A nanobody against a mycobacterial phthioceranic/hydroxyphthioceranic acid synthase

A lone tryptophan, set in a helix among leucines and alanines, marked the site addressed on this segment of phthioceranic/hydroxyphthioceranic acid synthase from Mycobacterium. All structures and effects on binding described here were computed, and none was tested by experiment.

Target sequence: MQRSERSQLRAELAELPLDEWPTRLRRLISEQVSLILRRTIDPDRPLTDYGLDSLGNLELRTRIETETGIRISSTDITTVRGLADHLCKKLAPAEDAPATM

Starting nanobody, numbered sequentially along its chain: EVQLVESGGGLVQAGGSLRLSCAASGFNLRYGVTTWYRQAPGKEREWVAAIFADGEAYYADSVKGRFTISRDNSKNTVYLQMNSLKPEDTAVYYCNVRRWVRGGRYVDYWGQGTQVTVSS

A model of the two together, with the target as the first chain:
């Protein structure tokens, strides 16, 4: 039986004030990136500067989808901070964001 | 102007059921995150349940299995179905909406609350 890690993260976020979500998601992303790149990451530097290639990009996107339930594109993988902000917007989207065509 | 109006509270015997509604105007509830909180007299406000924009729902351990949060986009309303009610569920229940806005800011809207009283 698979552990329900996505359910645990979403439950944690639901209990947090919205302004704490970027920090919590940066922690999640940093942990996943460190497993792939085996090094400490500056949250403001492009992950490609650390050698994240297309295979690592795919692996990271897969891990993020597993943890958050949010599917992201390869171009959403920028920095730890940028990805965390992107995920925040997906999880609590603004009304001005297009929802449909 | 965003408004959230809770309704459906009342007096019910233990073991009974109630359905709370949170109707929104000035904002589409399919965006952001909608959350129910409750507050009993003399206690801190307690998170109860949340529904995310994608429809995924999450619950506090104290209500899991008894309460169900849902959203009807056509009525711009979020519901809290409360079953197997206990006296400790007695509280004012508040609807809250959180969402991001331009410039990296967020906004936080609250309703006025609806009283739920569960008698033994």
């Amino acid at each position: 039986m698979q552990r329900s890690e996505r359910s645990q993260l979403r439950a944690e976020l639901a209990e947090l004030p919205l302004d704490e979500w970027p920090t919590r998601l940066r922690r999640l992303i940093s942990e996943q990136v460190s497993l792939i790149l085996r090094r400490t990451i500056d949250p403001d530097r492009p992950l490609t500067d650390y050698g994240l290639d297309s295979l690592g990009n795919l692996e990271l996107r897969t891990r993020i989808e597993t943890e958050t339930g949010i599917r992201i594109s390869s171009t959403d993988i920028t920095t730890v901070r940028g990805l965390a902000d992107h995920l925040c917007k997906k999880l609590a989207p603004a009304e001005d964001a297009p929802a449909t065509m | 102007e965003v408004q959230l109006v809770e309704s459906g509270g009342g007096l019910v015997q233990a073991g009974g059921s109630l359905r709370l509604s949170c109707a929104a105007s000035g904002f589409n509830l399919r965006y952001g995150v909608t959350t129910w909180y409750r507050q009993a007299p003399g206690k801190e406000r307690e998170w109860v349940a949340a529904i995310f924009a994608d429809g995924e729902a999450y619950y506090a351990d104290s209500v899991k299995g008894r309460f169900t949060i849902s959203r009807d986009n056509s009525k711009n309303t979020v519901y809290l179905q409360m079953n197997s009610l206990k006296p400790e569920d007695t509280a004012v229940y508040y609807c809250n909406v959180r969402r991001w806005v331009r410039g990296g800011r967020y906004v936080d809207y609250w309703g006025q609350g609806t009283q739920v009283t569960v008698s033994s």

In the starting model, binder V33 and F52 lay against that tryptophan, target W21. CDR1 followed the target loop at P93 to E95, CDR2 met the helix bearing target R10, and CDR3 covered target L18. Each variant made changes to the template, the best binder so far, and was compared with it.

With R30->V/G32->N/Y58->F, the binder was predicted to hold the target far less avidly. Binder R30 had lacked a steady partner, G32 had shared a backbone hydrogen bond with target P93, and Y58 had rested on target S7, R10 and A11. A side chain at position 32 may have disturbed that close backbone approach, but no reliable pose emerged to show it. The template stood.

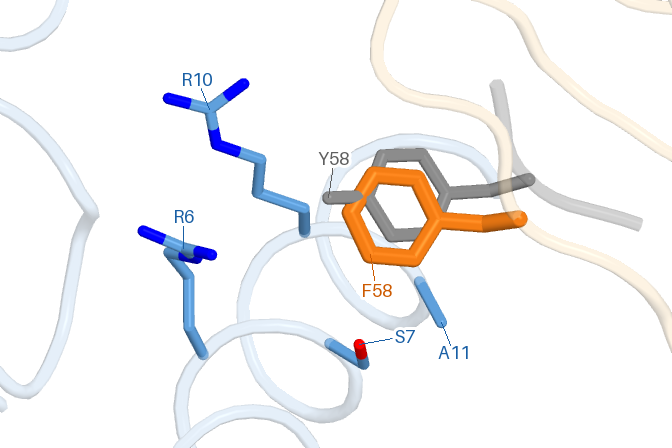
Y58->F is shown with the old side chain in gray, the new one in orange, and target R6, S7, R10 and A11 in blue. Here and below, any dashes link polar atoms that lie close in one sampled model; the description keeps to bonds found in a majority of the models.

The Y31->V/D54->Y form performed far worse than the template in the calculations and was dropped. The ring of binder Y31 had spanned target P93, A94 and E95, while D54 had formed a salt bridge with target R10. The variant could not be placed with confidence; losing a broad ring and a complementary charge together was a plausible cause.

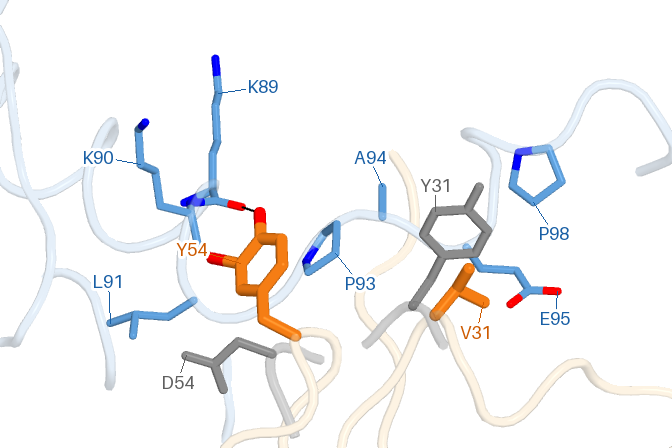
Y31->V/D54->Y is shown with target L91, P93, A94 and E95.

Predicted binding went up with N28->S/R98->Q, which became the template. Binder position 28 only grazed target E95, before and after. In CDR3, R98 had hydrogen-bonded to the backbone of target A14 and L16; the shorter, neutral glutamine bonded instead to the backbone of target L18 and lay against P17 and L18. Elsewhere, binder R99 gained a salt bridge to target E95 and binder Y58 reached target A14, although binder F52 left target L91. The glutamine seemed the likelier contributor, but was not tested alone.

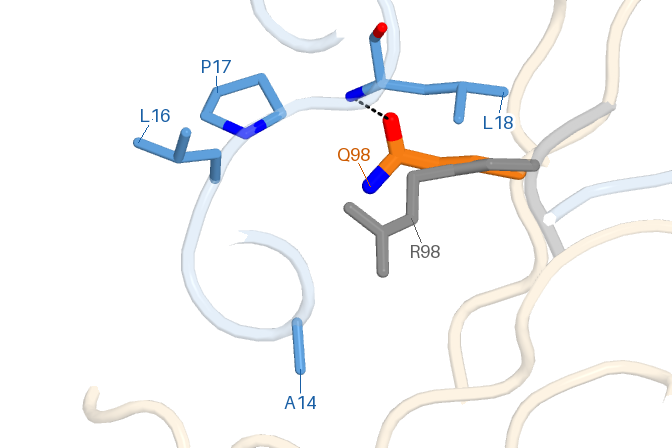
R98->Q is shown beside target A14, L16, P17 and L18.

With F27->L/V33->I/A53->N, the binder was expected to bind less avidly, and the template was kept. Binder position 27 still skimmed target E95, 33 still met target W21, and 53 still met target P93. However, target A14 lost both a backbone hydrogen bond from binder W47 and its contact with binder Y58. The larger side chains at 33 and 53 may have nudged the binder off that helix.

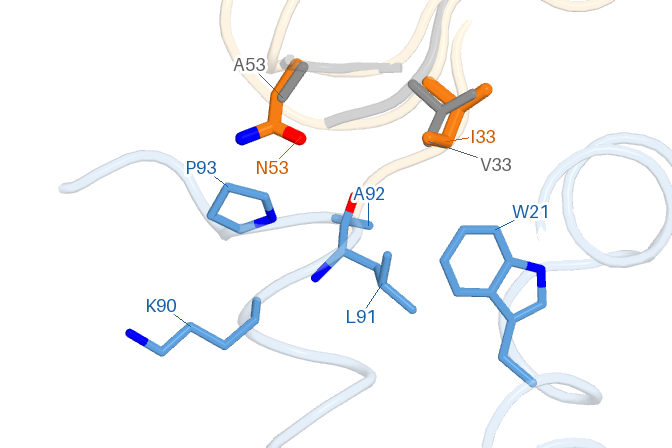
V33->I/A53->N is shown near target W21, L91, A92 and P93.

The F27->R/E56->W/Q98->F form fared far worse in prediction and was set aside. Binder F27 had been marginal, but E56 had paired with target R10 and Q98 had bonded to the backbone of target L18. Tryptophan offered no negative charge, and the phenylalanine side chain no hydrogen bond, which might explain why no dependable pose was found.

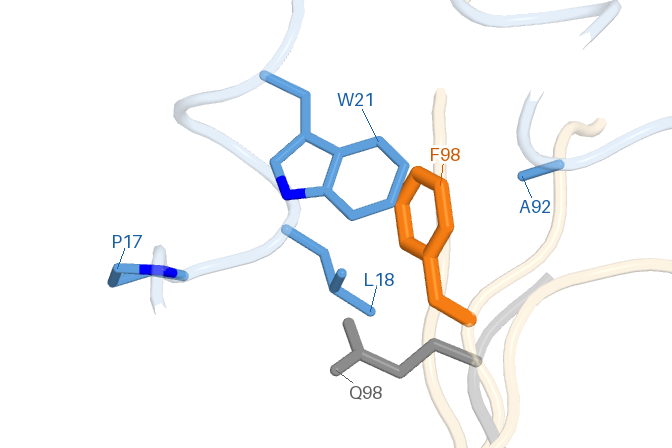
Q98->F is shown with target P17, L18, W21 and A92.

Computed binding fell steeply with Y31->R/G32->Y/E56->R, leaving the template in place. The changes removed the ring lying along target P93 to E95, added bulk where the binder backbone bonded to target P93, and reversed the charge facing target R10. Crowding and repulsion were both reasonable suspects, though the pose was too uncertain to judge.

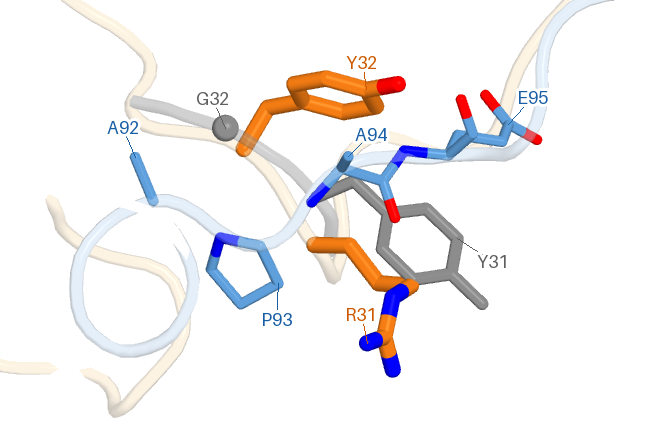
Y31->R/G32->Y is laid onto the template's pose beside target A92, P93, A94 and E95.

With Y58->F/V101->T/Y106->L, the binder was predicted to bind more avidly, and all three changes were carried forward. Binder F58 gave up target S7 but kept R10, A11 and A14, whose methyl and methylene groups suited a plain ring. Binder L106 covered target L18 and D19 as the tyrosine had, T101 brushed target A94, and binder W100 gained target D19. Neither tyrosine hydroxyl appeared necessary, but the gain belonged to the set.

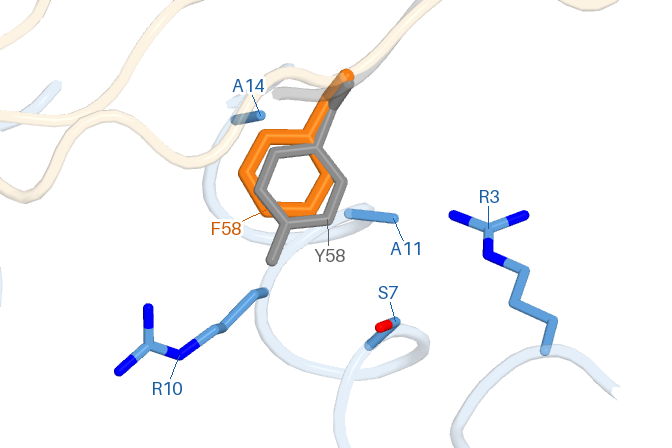
Y58->F is shown against target S7, R10, A11 and A14.

The Y31->H/G32->D/W100->S form was modelled as far inferior to the template and was discarded. Binder W100 had stretched across target L18, D19, P22, C88 and A92, a largely nonpolar surface that serine was probably too small to cover. Binder Y31 had lain on target A94 and E95, with G32 just reaching target P93. Without a trustworthy pose, the CDR1 changes remained equally suspect.

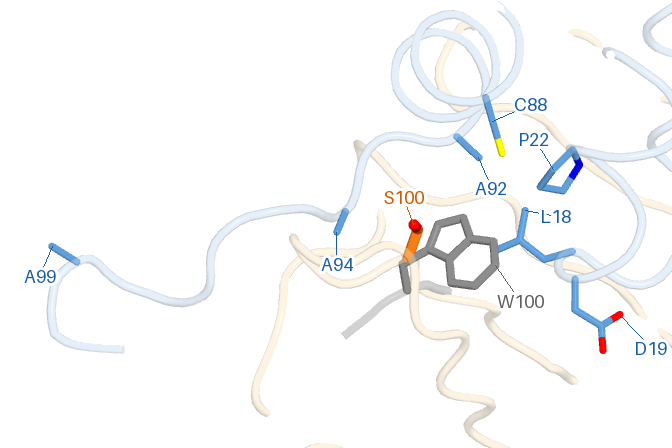
W100->S is shown among target L18, D19, P22, C88 and A92.

Predicted binding dropped sharply with A53->G/Q98->E/T101->A, so the template stayed. Glycine removed the methyl group that had touched target P93, while binder T101 had offered little contact to lose. Glutamate kept the shape of binder Q98 but could not donate a side-chain hydrogen bond to the backbone of target L18, and brought negative charge toward target D19. These were possible causes only, as no convincing pose was obtained.

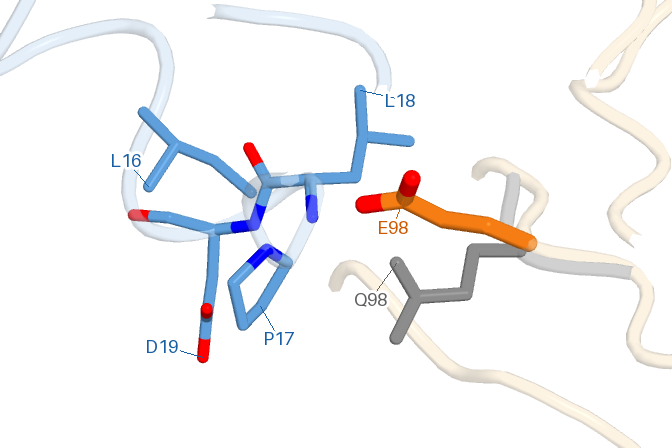
Q98->E is laid onto the template's pose near target L16, P17, L18 and D19.

With A53->P/R102->S/V107->E, the binder was expected to bind more avidly, and this variant became the template. Binder P53 met target A92 as well as target P93, and its ring may have stiffened CDR2. Binder S102 traded the arginine's contact with target A97 for glancing ones with target A94, E95 and P98. Binder position 107 had no steady partner in either form. The proline offered the most visible explanation, though its effect was not isolated.

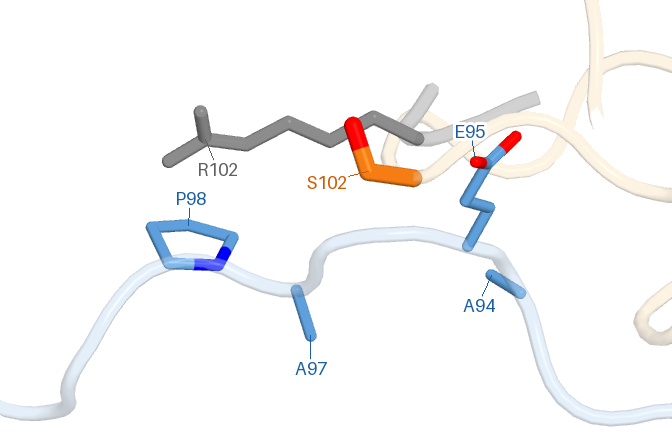
R102->S is shown beside target A94, E95, A97 and P98.

The P53->L/F58->N/S102->P form performed far worse in the calculations and was not kept. It replaced the compact ring against target A92 and P93, put a small polar amide where binder F58 had covered target R10, A11 and A14, and constrained the CDR3 backbone. Its placement was unresolved, but poorer nonpolar packing was a plausible cost.

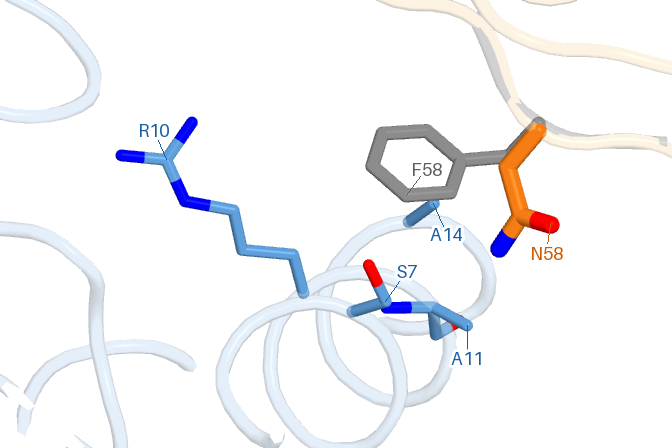
F58->N is laid onto the template's pose with target S7, R10, A11 and A14.

Modelled binding went far down with Y31->Q/R99->K/W100->Y, and the template was retained. Binder Q31 held target E95 but lost A94. Binder K99, though still positive, lost the salt bridge to target E95 and merely grazed target L18. Binder Y100 kept target L18 and C88, exchanging D19 and A92 for A94, and binder F52 left target L13. A looser hold on the target loop may have accounted for much of the decline.

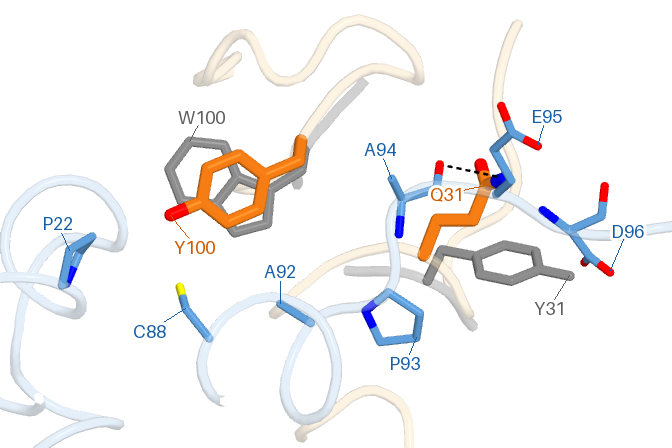
Y31->Q/W100->Y is shown with target C88, A92, P93, A94 and E95.

With W100->Y/L106->F, the binder was predicted to bind about as before, and the template went unchanged. Binder F106 covered target L18 and D19 as leucine had. Binder Y100 retained only target L18, and binder P53 lost target A92. The thinner contacts did not explain the even result, which suggested that tyrosine was tolerable at 100, at least alongside F106.

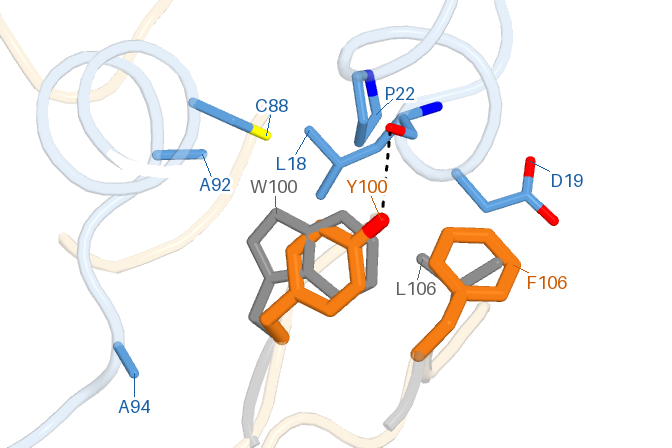
W100->Y/L106->F is shown near target L18, D19, C88 and A92.

The Y31->F/W100->R form fared worse than the template in prediction and was passed over. Binder F31 lost target A94, and binder P53 lost target A92. Binder R100 abandoned target L18, D19 and C88 for the loop, touching target A94 and hydrogen-bonding to the backbone of target A92 and E95. The new polar bonds apparently did not repay the lost packing.

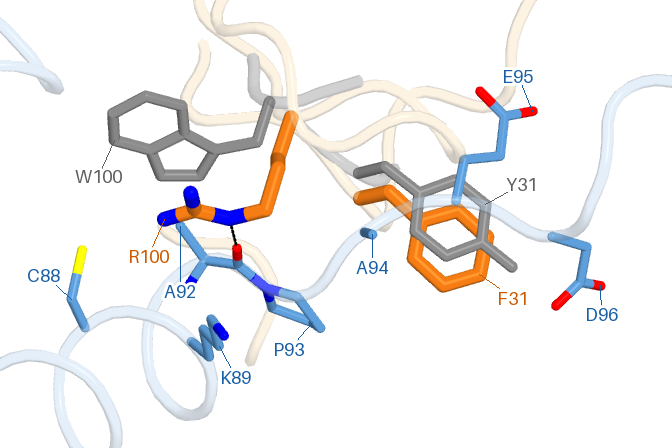
Y31->F/W100->R is shown beside target C88, A92, A94 and E95.

Computed binding declined greatly with Y31->F/F58->L, and the template remained. Binder F31 kept target A94 and E95, whereas L58 shifted from target A11 and A14 toward S7, retaining R10. Despite some new contacts elsewhere, binder F52 lost target L13 and binder P53 lost target A92. This suggested that a flat ring at 58 fitted the helix better than a branched chain, although the missing hydroxyl at 31 could also have mattered.

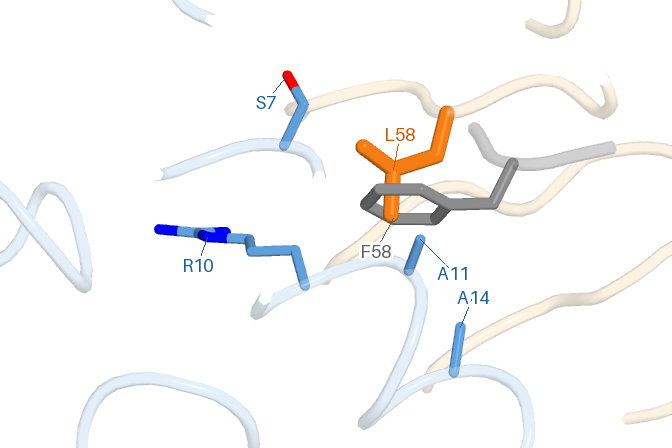
F58->L is shown against target S7, R10, A11 and A14.

With Y31->N/F52->Y, the binder was expected to bind far less avidly, and neither change was adopted. Binder N31 touched target P93 instead of A94 and E95. Binder Y52 kept target R10, A14 and W21 and bonded to the R10 backbone, but exchanged target L13 for L91, while binder P53 again lost target A92. The added hydroxyl may have displaced the ring, or the shorter residue at 31 may have released the loop.

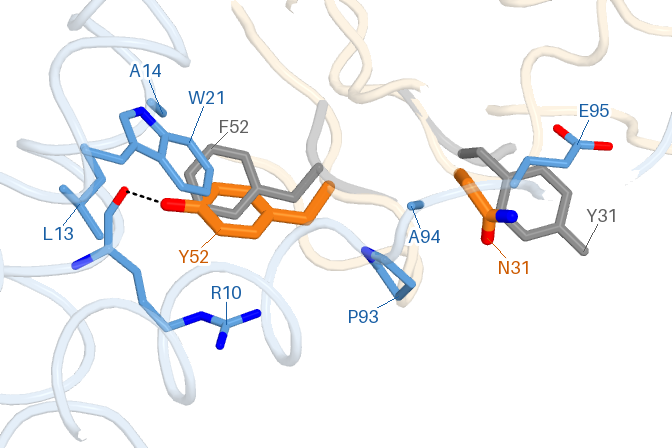
Y31->N/F52->Y is shown with target R10, L13, A14, W21 and P93 to E95.

The best design overall carried N28->S/A53->P/Y58->F/R98->Q/V101->T/R102->S/Y106->L/V107->E. It was predicted to bind far better than the starting nanobody, with a confidently modelled interface.

Final sequence: EVQLVESGGGLVQAGGSLRLSCAASGFSLRYGVTTWYRQAPGKEREWVAAIFPDGEAFYADSVKGRFTISRDNSKNTVYLQMNSLKPEDTAVYYCNVQRWTSGGRLEDYWGQGTQVTVSS

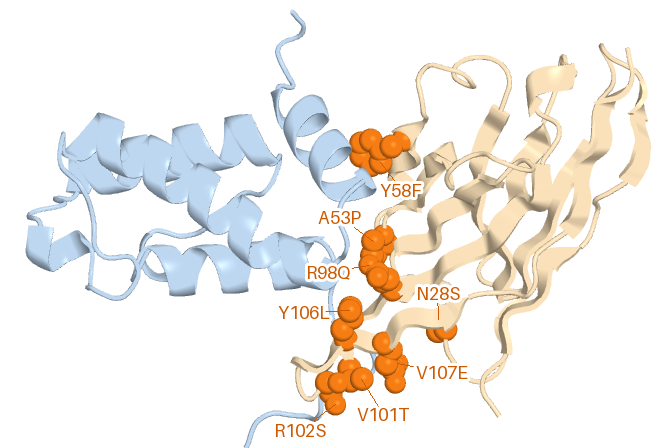
The whole final complex is shown with the target in pale blue, the binder in pale orange, and side chains that differ from the start as orange spheres.

The predictions favored a nonpolar center bordered by matched charges. On the binder, that meant phenylalanines at 52 and 58 and framework W47 along the helix from target R10 to E15, valine at 33 against target W21, and proline at 53 against target A92 and P93. Around target L18, they favored a binder with a neutral amide at 98, an aromatic ring at 100 and a hydrophobic side chain at 106. At the edges, binder D54 and E56 paired with target R10, while binder Y31 and R99 held the loop at target E95.

The predictions disfavored variants that replaced binder Y31, G32 or R99, removed either acid facing target R10, added a hydroxyl at 52, or gave up the ring at 58 or 100. Because every variant combined changes, these preferences were firmer for the combinations than for any single position.